# Fitting a nanobody to a helical site on a nucleotidyltransferase domain

A helical surface that mixes nonpolar side chains with acids and lysines poses a double problem: a binder has to cover the greasy parts closely while leaving each charge a partner or access to water. The site studied here was such a surface, on a polymerase beta nucleotidyltransferase domain-containing protein from Ignavibacteriota, and the binder was a nanobody (VHH). All structures, and every verdict on whether binding rose, fell or held, were computed rather than measured.

Target sequence: MQNKALNIINEINKVLEETYSDFKGIYFFGSQSKNINPIESDYDLALIFSRKIDRKFKNEIIDLIYGFDLKYEVVLDVKIFSESEIKNPITPFRRKIKNEGFFYGV

Starting nanobody: QVQLVESGGGLVQAGGSLRLACIASGRVSSIKAMAWFRQAPGKEREFVAAINWREGNTYYGESVKGRFTISRDNAKNTVYLQMNRLKPEDTAVYFCAASFPEASIPGIIRLYLFWGQGTQVTVSS

Folding the sequences together gives this model.
Amino acid sequence: MQNKALNIINEINKVLEETYSDFKGIYFFGSQSKNINPIESDYDLALIFSRKIDRKFKNEIIDLIYGFDLKYEVVLDVKIFSESEIKNPITPFRRKIKNEGFFYGV
Amino acid sequence: QVQLVESGGGLVQAGGSLRLACIASGRVSSIKAMAWFRQAPGKEREFVAAINWREGNTYYGESVKGRFTISRDNAKNTVYLQMNRLKPEDTAVYFCAASFPEASIPGIIRLYLFWGQGTQVTVSS
Repeated sequence: MQNKALNIINEINKVLEETYSDFKGIYFFGSQSKNINPIESDYDLALIFSRKIDRKFKNEIIDLIYGFDLKYEVVLDVKIFSESEIKNPITPFRRKIKNEGFFYGV
Repeated sequence: QVQLVESGGGLVQAGGSLRLACIASGRVSSIKAMAWFRQAPGKEREFVAAINWREGNTYYGESVKGRFTISRDNAKNTVYLQMNRLKPEDTAVYFCAASFPEASIPGIIRLYLFWGQGTQVTVSS
């Protein structure tokens, strides 16, 4: 059985690694990461970079991810964090991603 | 939901010229860059040219600089490749490709998620 989510994550990982030298990897979290709702089209991803995340960079990544939404007819709900933000998770949401997510590194 | 259709390929004598066109349809408003790649038999796809949609910045592969010109018509959602002083080495299938982010590194093939079917260009000696 092909895992559509893992194929999409692998493609995103490859393009981000090739494009951005400070890309660190992807957390896959939420119900789709646990195969609880296999019919649901929403995939929750956290993309990790070593740089400080500003609005211009965030918008560039959102543009890139929207291409995958259209190509695969899915909804990718992405968050973008610096490495420091996920290492020291200040919020319950960040702690959930770090503790419960599946990490796919470079 | 993005379709790219190439046209303008054919047979031409060395030293001649040819103009390729690529028409984009579907969700075209999100496209930020378009490019041409080419593939000769037995070789990997090679970057030819790219254009960023909003600002119009252009980029060229080394083997085509000075001979090829990429341009766009935003009203027709069309990109063109003017190919001058053609050589037998330019013989290939030419593919149009689209990228949703701007092409900061235009030769990265994985940035282009949508591709046309290709058009054959054959340059006879």

Numbering is sequential along each chain and follows no antibody scheme. In the starting model, the nanobody's CDR1 loop met target D63, Y66 and L70, while CDR3 spanned that helix and a second one bearing target K14, V15 and E18. Each step was made on, and compared with, the parent sequence, meaning the best design up to that point.

## Step 1: R27K, K32Y and F100L

Together, R27K, K32Y and F100L were predicted to be severely damaging and were dropped. In the parent sequence, R27 hydrogen-bonded to target Y66 and lay against L70, K32 formed a salt bridge with target D63, and F100 covered target Y66, G67 and L70. The variant could not be placed reliably on the target. Losing a charge pair and the ring at position 100 may both have mattered, but the effects could not be separated.

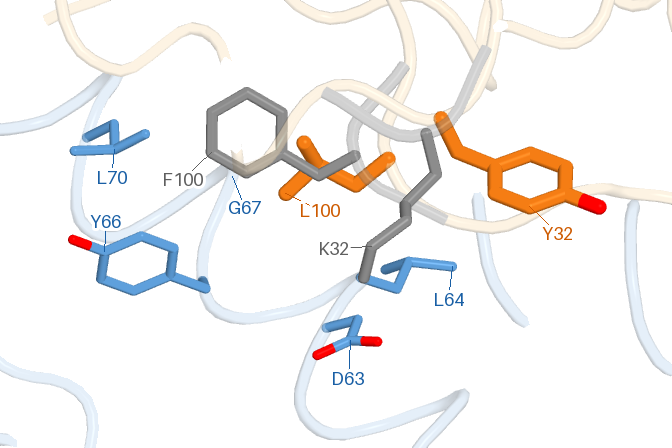
Binder F100L and K32Y, with old side chains in gray, new ones in orange, and target D63, L64, Y66, G67 and L70 in blue. Only one of the repeated predictions is pictured each time, with dashes for its possible hydrogen bonds; a bond that most other predictions lack is treated as absent in the text.

## Step 2: L113A

L113A was expected to reduce affinity sharply, so the leucine stayed. This CDR3 residue had rested on target G67 and F68, and with alanine no dependable complex emerged. Glycine leaves a hollow on a helix surface, which leucine could probably reach into and a lone methyl group could not.

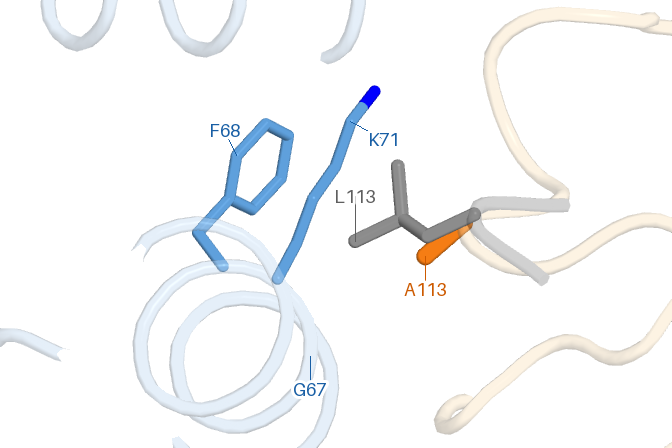
Binder L113A beside target G67, F68 and K71.

## Step 3: F100I

The substitution F100I was predicted to be damaging and was not kept. Isoleucine still touched target G67 and now met D63, but it gave up the phenylalanine's contacts with target Y66 and L70. A broad, flat ring apparently spanned this patch better than a compact, branched side chain.

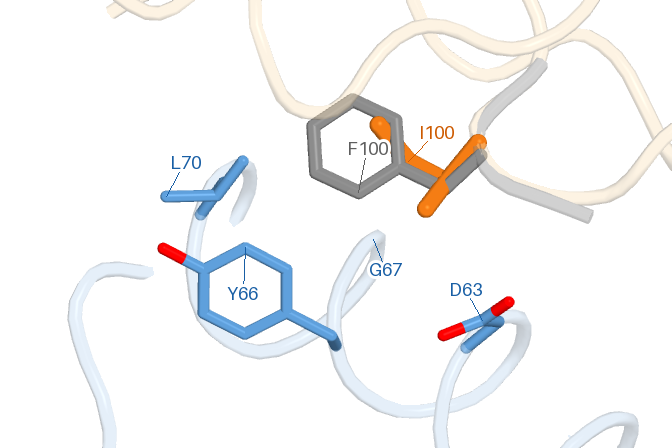
Binder F100I with target D63, Y66, G67 and L70.

## Step 4: A103T, I105K and P106V

The CDR3 substitutions A103T, I105K and P106V were expected to enhance affinity, and all three entered the parent sequence. Where I105 had only grazed target T19, K105 lay against it and hydrogen-bonded to its backbone. Lysine suits such a role, with a long hydrocarbon stem for packing and an amine at the tip. Binder positions 103 and 106 had no persistent target contact before or after. The new bond was a plausible contributor, although a change in loop shape could also have helped.

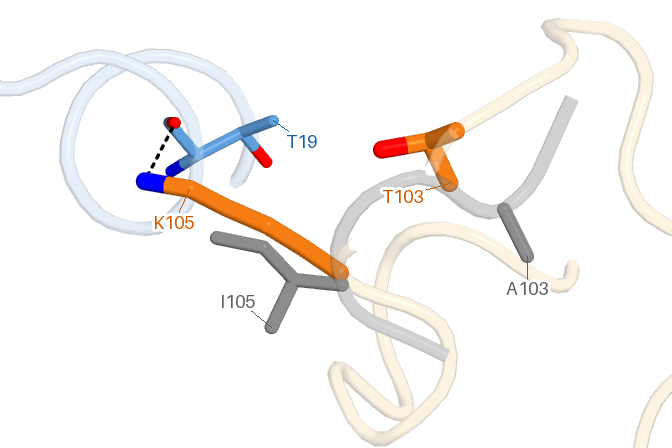
Binder I105K and A103T, shown with target T19.

## Step 5: I31V

I31V was predicted to be tolerated, with no clear gain, and the parent sequence kept isoleucine. Neither side chain at this CDR1 position engaged the target consistently, so trimming a methyl group presumably left the interface alone.

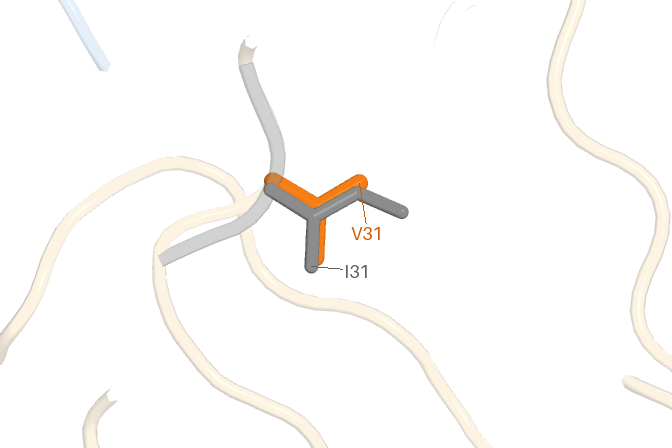
Binder I31V, with no target residue near enough to draw.

## Step 6: E102K

Reduced affinity was expected from E102K, which was set aside. The CDR3 glutamate had only brushed target E60. Reversing a charge near an acid might seem attractive, but the lysine found no stable partner, and the nanobody was modelled in a different pose. So marginal an original contact did not explain the loss.

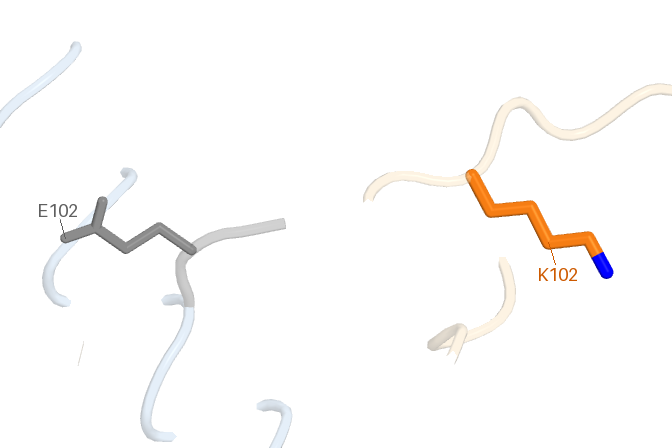
Binder E102K, with the old binder overlaid on the new pose and no target residue close enough to draw.

## Step 7: F114I

F114I was predicted to be highly damaging and was rejected. The phenylalanine, late in CDR3, had leaned on target L70 and K71, whereas the variant had no trustworthy placement. An aromatic face can cover both a leucine and the hydrocarbon part of a lysine, and isoleucine probably lacked the reach.

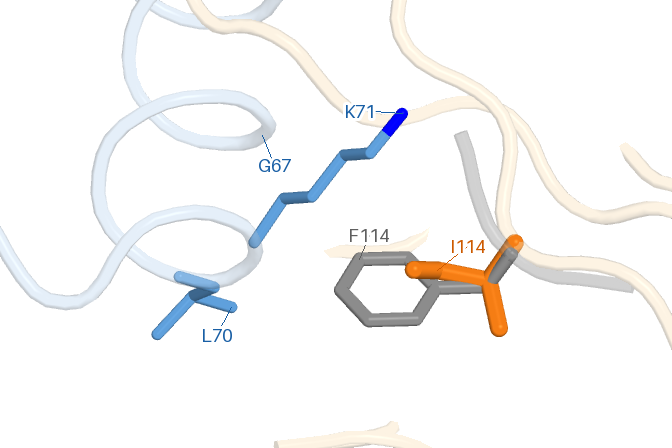
Binder F114I, overlaid on the earlier design's pose, with target G67, L70 and K71.

## Step 8: S30Y, P101S and L113F

Combining S30Y, P101S and L113F was expected to reduce affinity greatly, and the parent sequence stood. There, S30 touched target Y66, P101 sat on target L64, and L113 met target G67, F68 and K71. The variant gave no reliable binding geometry. The larger rings may have crowded the helix, and serine may have loosened a loop that proline had stiffened, but no single cause was isolated.

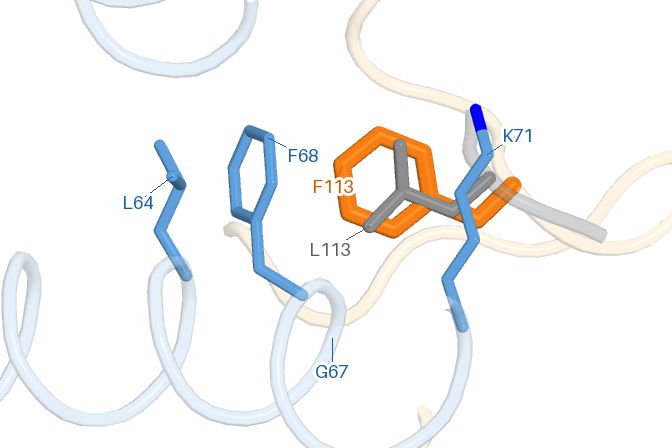
Binder L113F among target L64, G67, F68 and K71.

## Step 9: A33R

A33R was predicted to be advantageous and was carried forward. Neither alanine nor arginine at this CDR1 position held a contact with the target. The differences appeared in CDR3, where T103 came to rest against target E60 and K105 lost its hydrogen bond to the backbone of target T19. Arginine may have acted indirectly by adjusting that loop, though the contacts alone did not account for the gain.

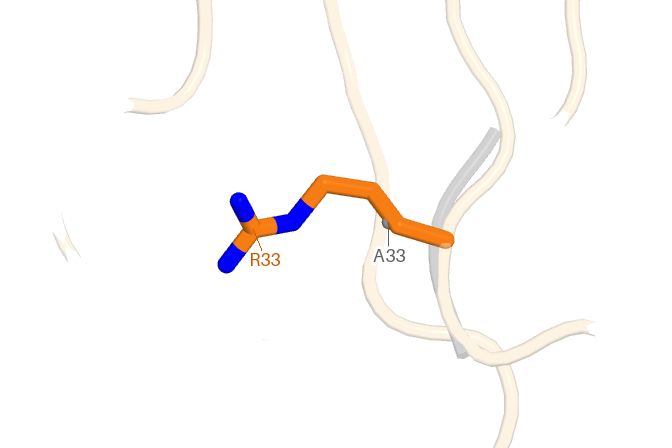
Binder A33R, with no target residue within drawing distance.

## Step 10: K105S, R110G and L111F

The set K105S, R110G and L111F was predicted to be very damaging and was discarded. In the parent sequence, K105 now hydrogen-bonded to the backbone of target E18 while lying on T19. Binder R110 formed a salt bridge with target E18 and packed against V15 and K14, despite the like charge of the latter, and binder L111 also touched target V15. No credible complex was obtained for the variant, perhaps because so much of the hold on this helix changed at once.

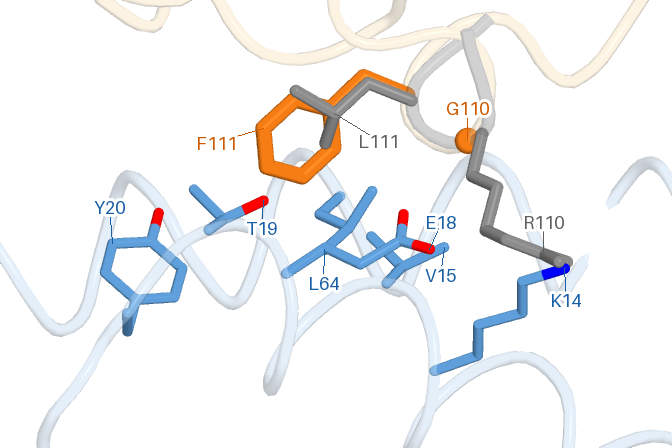
Binder L111F and R110G with target K14, V15, E18, T19, Y20 and L64.

## Step 11: F114L

F114L was expected to reduce affinity steeply, so phenylalanine was retained. Leucine lost the contact with target L70 and only skimmed K71. Taken with F114I, this suggested that hydrophobicity alone was insufficient here and that the size and flatness of the ring mattered.

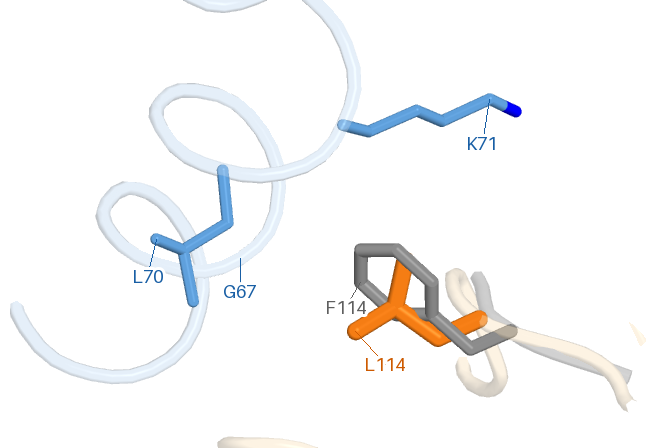
Binder F114L next to target G67, L70 and K71.

## Step 12: L113W

Predicted to be strongly damaging, L113W was not adopted. Leucine had fitted against target G67, F68 and K71, but the tryptophan variant's position on the target was left uncertain. Since alanine had also fared badly, the space seemed to call for a medium-sized side chain, with alanine underfilling it and tryptophan overfilling it.

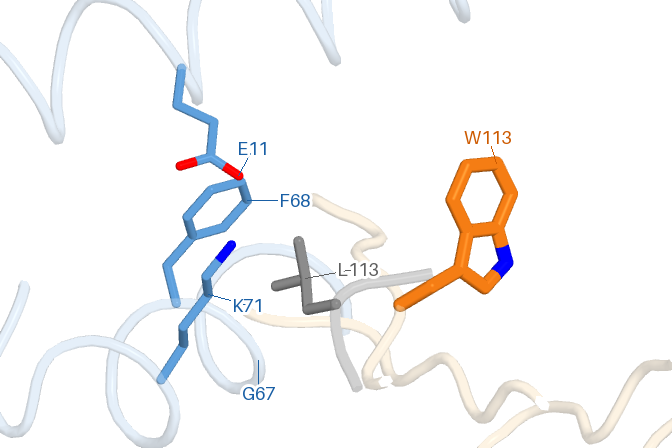
Binder L113W, superposed on the earlier design's pose, with target E11, G67, F68 and K71.

## Step 13: L111T

A large reduction in affinity was expected from L111T, and the parent sequence was unchanged. Leucine had packed against target V15, whereas threonine made only glancing contact with V15 and T19. Shorter and more polar, it probably left this nonpolar spot poorly covered.

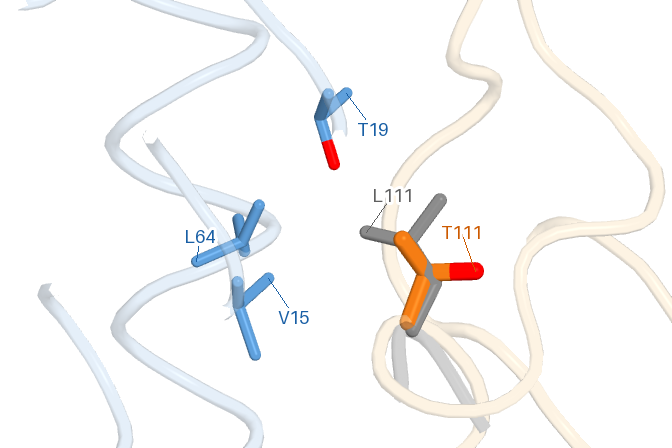
Binder L111T with target V15, T19 and L64.

## Step 14: I108V

I108V was expected to leave affinity about the same and was not carried forward. Isoleucine in this CDR3 position touched target E18 and T19, and valine kept only E18. The extra reach to T19 therefore seemed to contribute little.

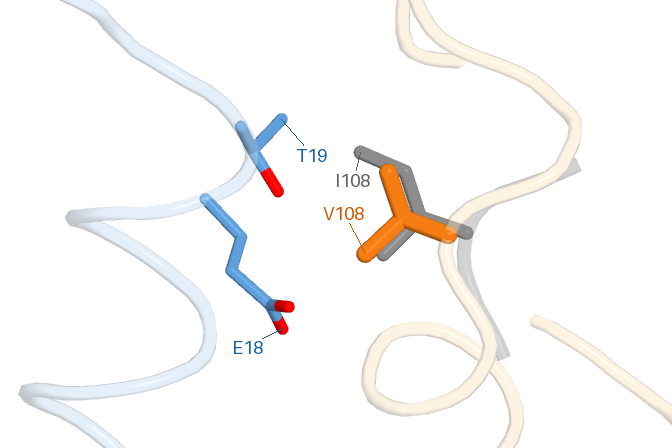
Binder I108V alongside target E18 and T19.

## Step 15: S30A, F100G and L111M

S30A, F100G and L111M were jointly predicted to be severely damaging, and none was kept. The original residues had met target Y66 (S30), the patch of Y66, G67 and L70 (F100), and V15 (L111). The variant could not be positioned with any certainty. Removing the ring at position 100 was a likely cause, given F100I, but the other substitutions may have added to the loss.

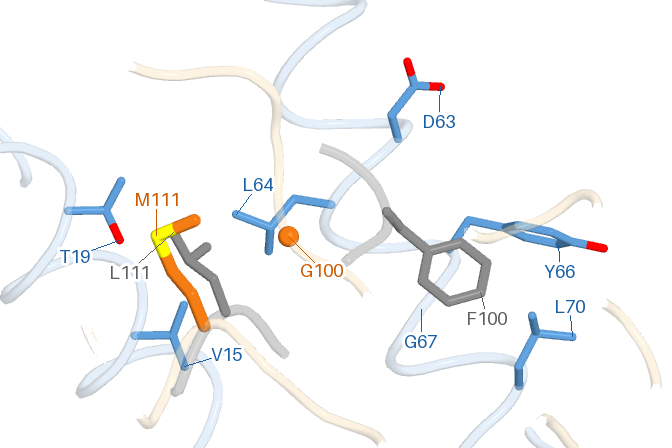
Binder L111M and F100G with target V15, T19, D63, L64, Y66, G67 and L70.

## Step 16: K105Y, R110N and L113F

K105Y, R110N and L113F were expected to reduce affinity drastically and were rejected. The nanobody took a different pose, in which Y105 lay among target I62, I65, Y66, D69, L76 and V78, hydrogen-bonding to D69 and, backbone to backbone, to V78. Meanwhile, binder N110 and F113 had no lasting target contacts, so the arginine's salt bridge to E18 and the leucine's packing on G67, F68 and K71 were gone. One well-surrounded residue apparently could not make up for losing the original arrangement.

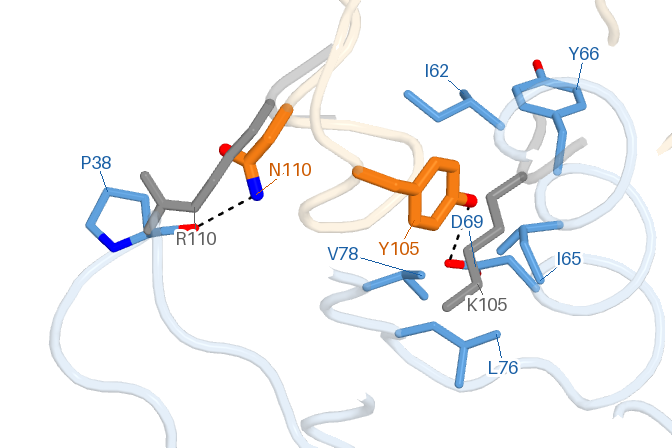
Binder K105Y and R110N, with the old binder overlaid on the new pose, and target P38, I62, I65, Y66, D69, L76 and V78.

## Step 17: S99A

S99A was predicted to be advantageous and joined the parent sequence. Neither residue maintained a contact with the target, so the interface offered no direct explanation. Position 99 lies near the start of CDR3, next to binder F100, and removing its hydroxyl may have helped the loop settle.

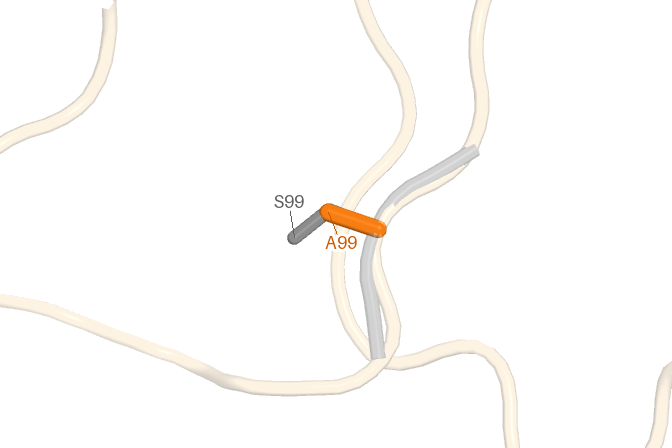
Binder S99A, with no target residue close enough to show.

## The resulting design: A33R, S99A, A103T, I105K and P106V

The design from step 17 was the best overall and was expected to have much higher affinity than the starting nanobody. Its interface was modelled with confidence.

Final sequence: QVQLVESGGGLVQAGGSLRLACIASGRVSSIKRMAWFRQAPGKEREFVAAINWREGNTYYGESVKGRFTISRDNAKNTVYLQMNRLKPEDTAVYFCAAAFPETSKVGIIRLYLFWGQGTQVTVSS

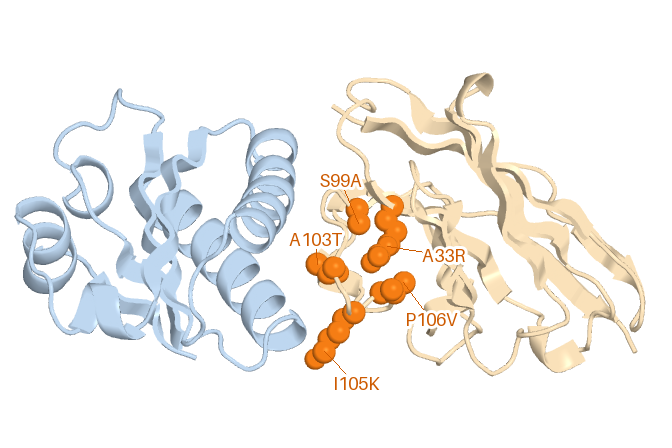
The whole final complex, with the target in pale blue, the binder in pale orange and the side chains that differ from the start as orange spheres.

## What this target wants from a binder

The predictions favored a nonpolar CDR3 surface fitted around target G67: phenylalanine at binder position 100 over target Y66, G67 and L70, leucine at 113 against G67 and F68, and phenylalanine at 114 across L70 and K71. On the other helix, they favored leucine at binder position 111 against target V15. Single substitutions supported each of these choices.

Around this core, the favored models kept salt bridges from binder K32 to target D63 and from binder R110 to target E18, a hydrogen bond from binder R27 to target Y66, and packing by binder S30 and P101. They also included a lysine at binder position 105 that reached the target backbone. These positions were changed only in groups, so their individual worth remained uncertain.

Predicted gains came from the edge of the interface and from binder positions outside it, namely arginine at 33 and alanine at 99, while valine was tolerated at 31 and 108. The predictions argued against replacing either phenylalanine with an aliphatic residue, making position 113 much smaller or larger, putting a short polar side chain at 111, or reversing the charge at 102.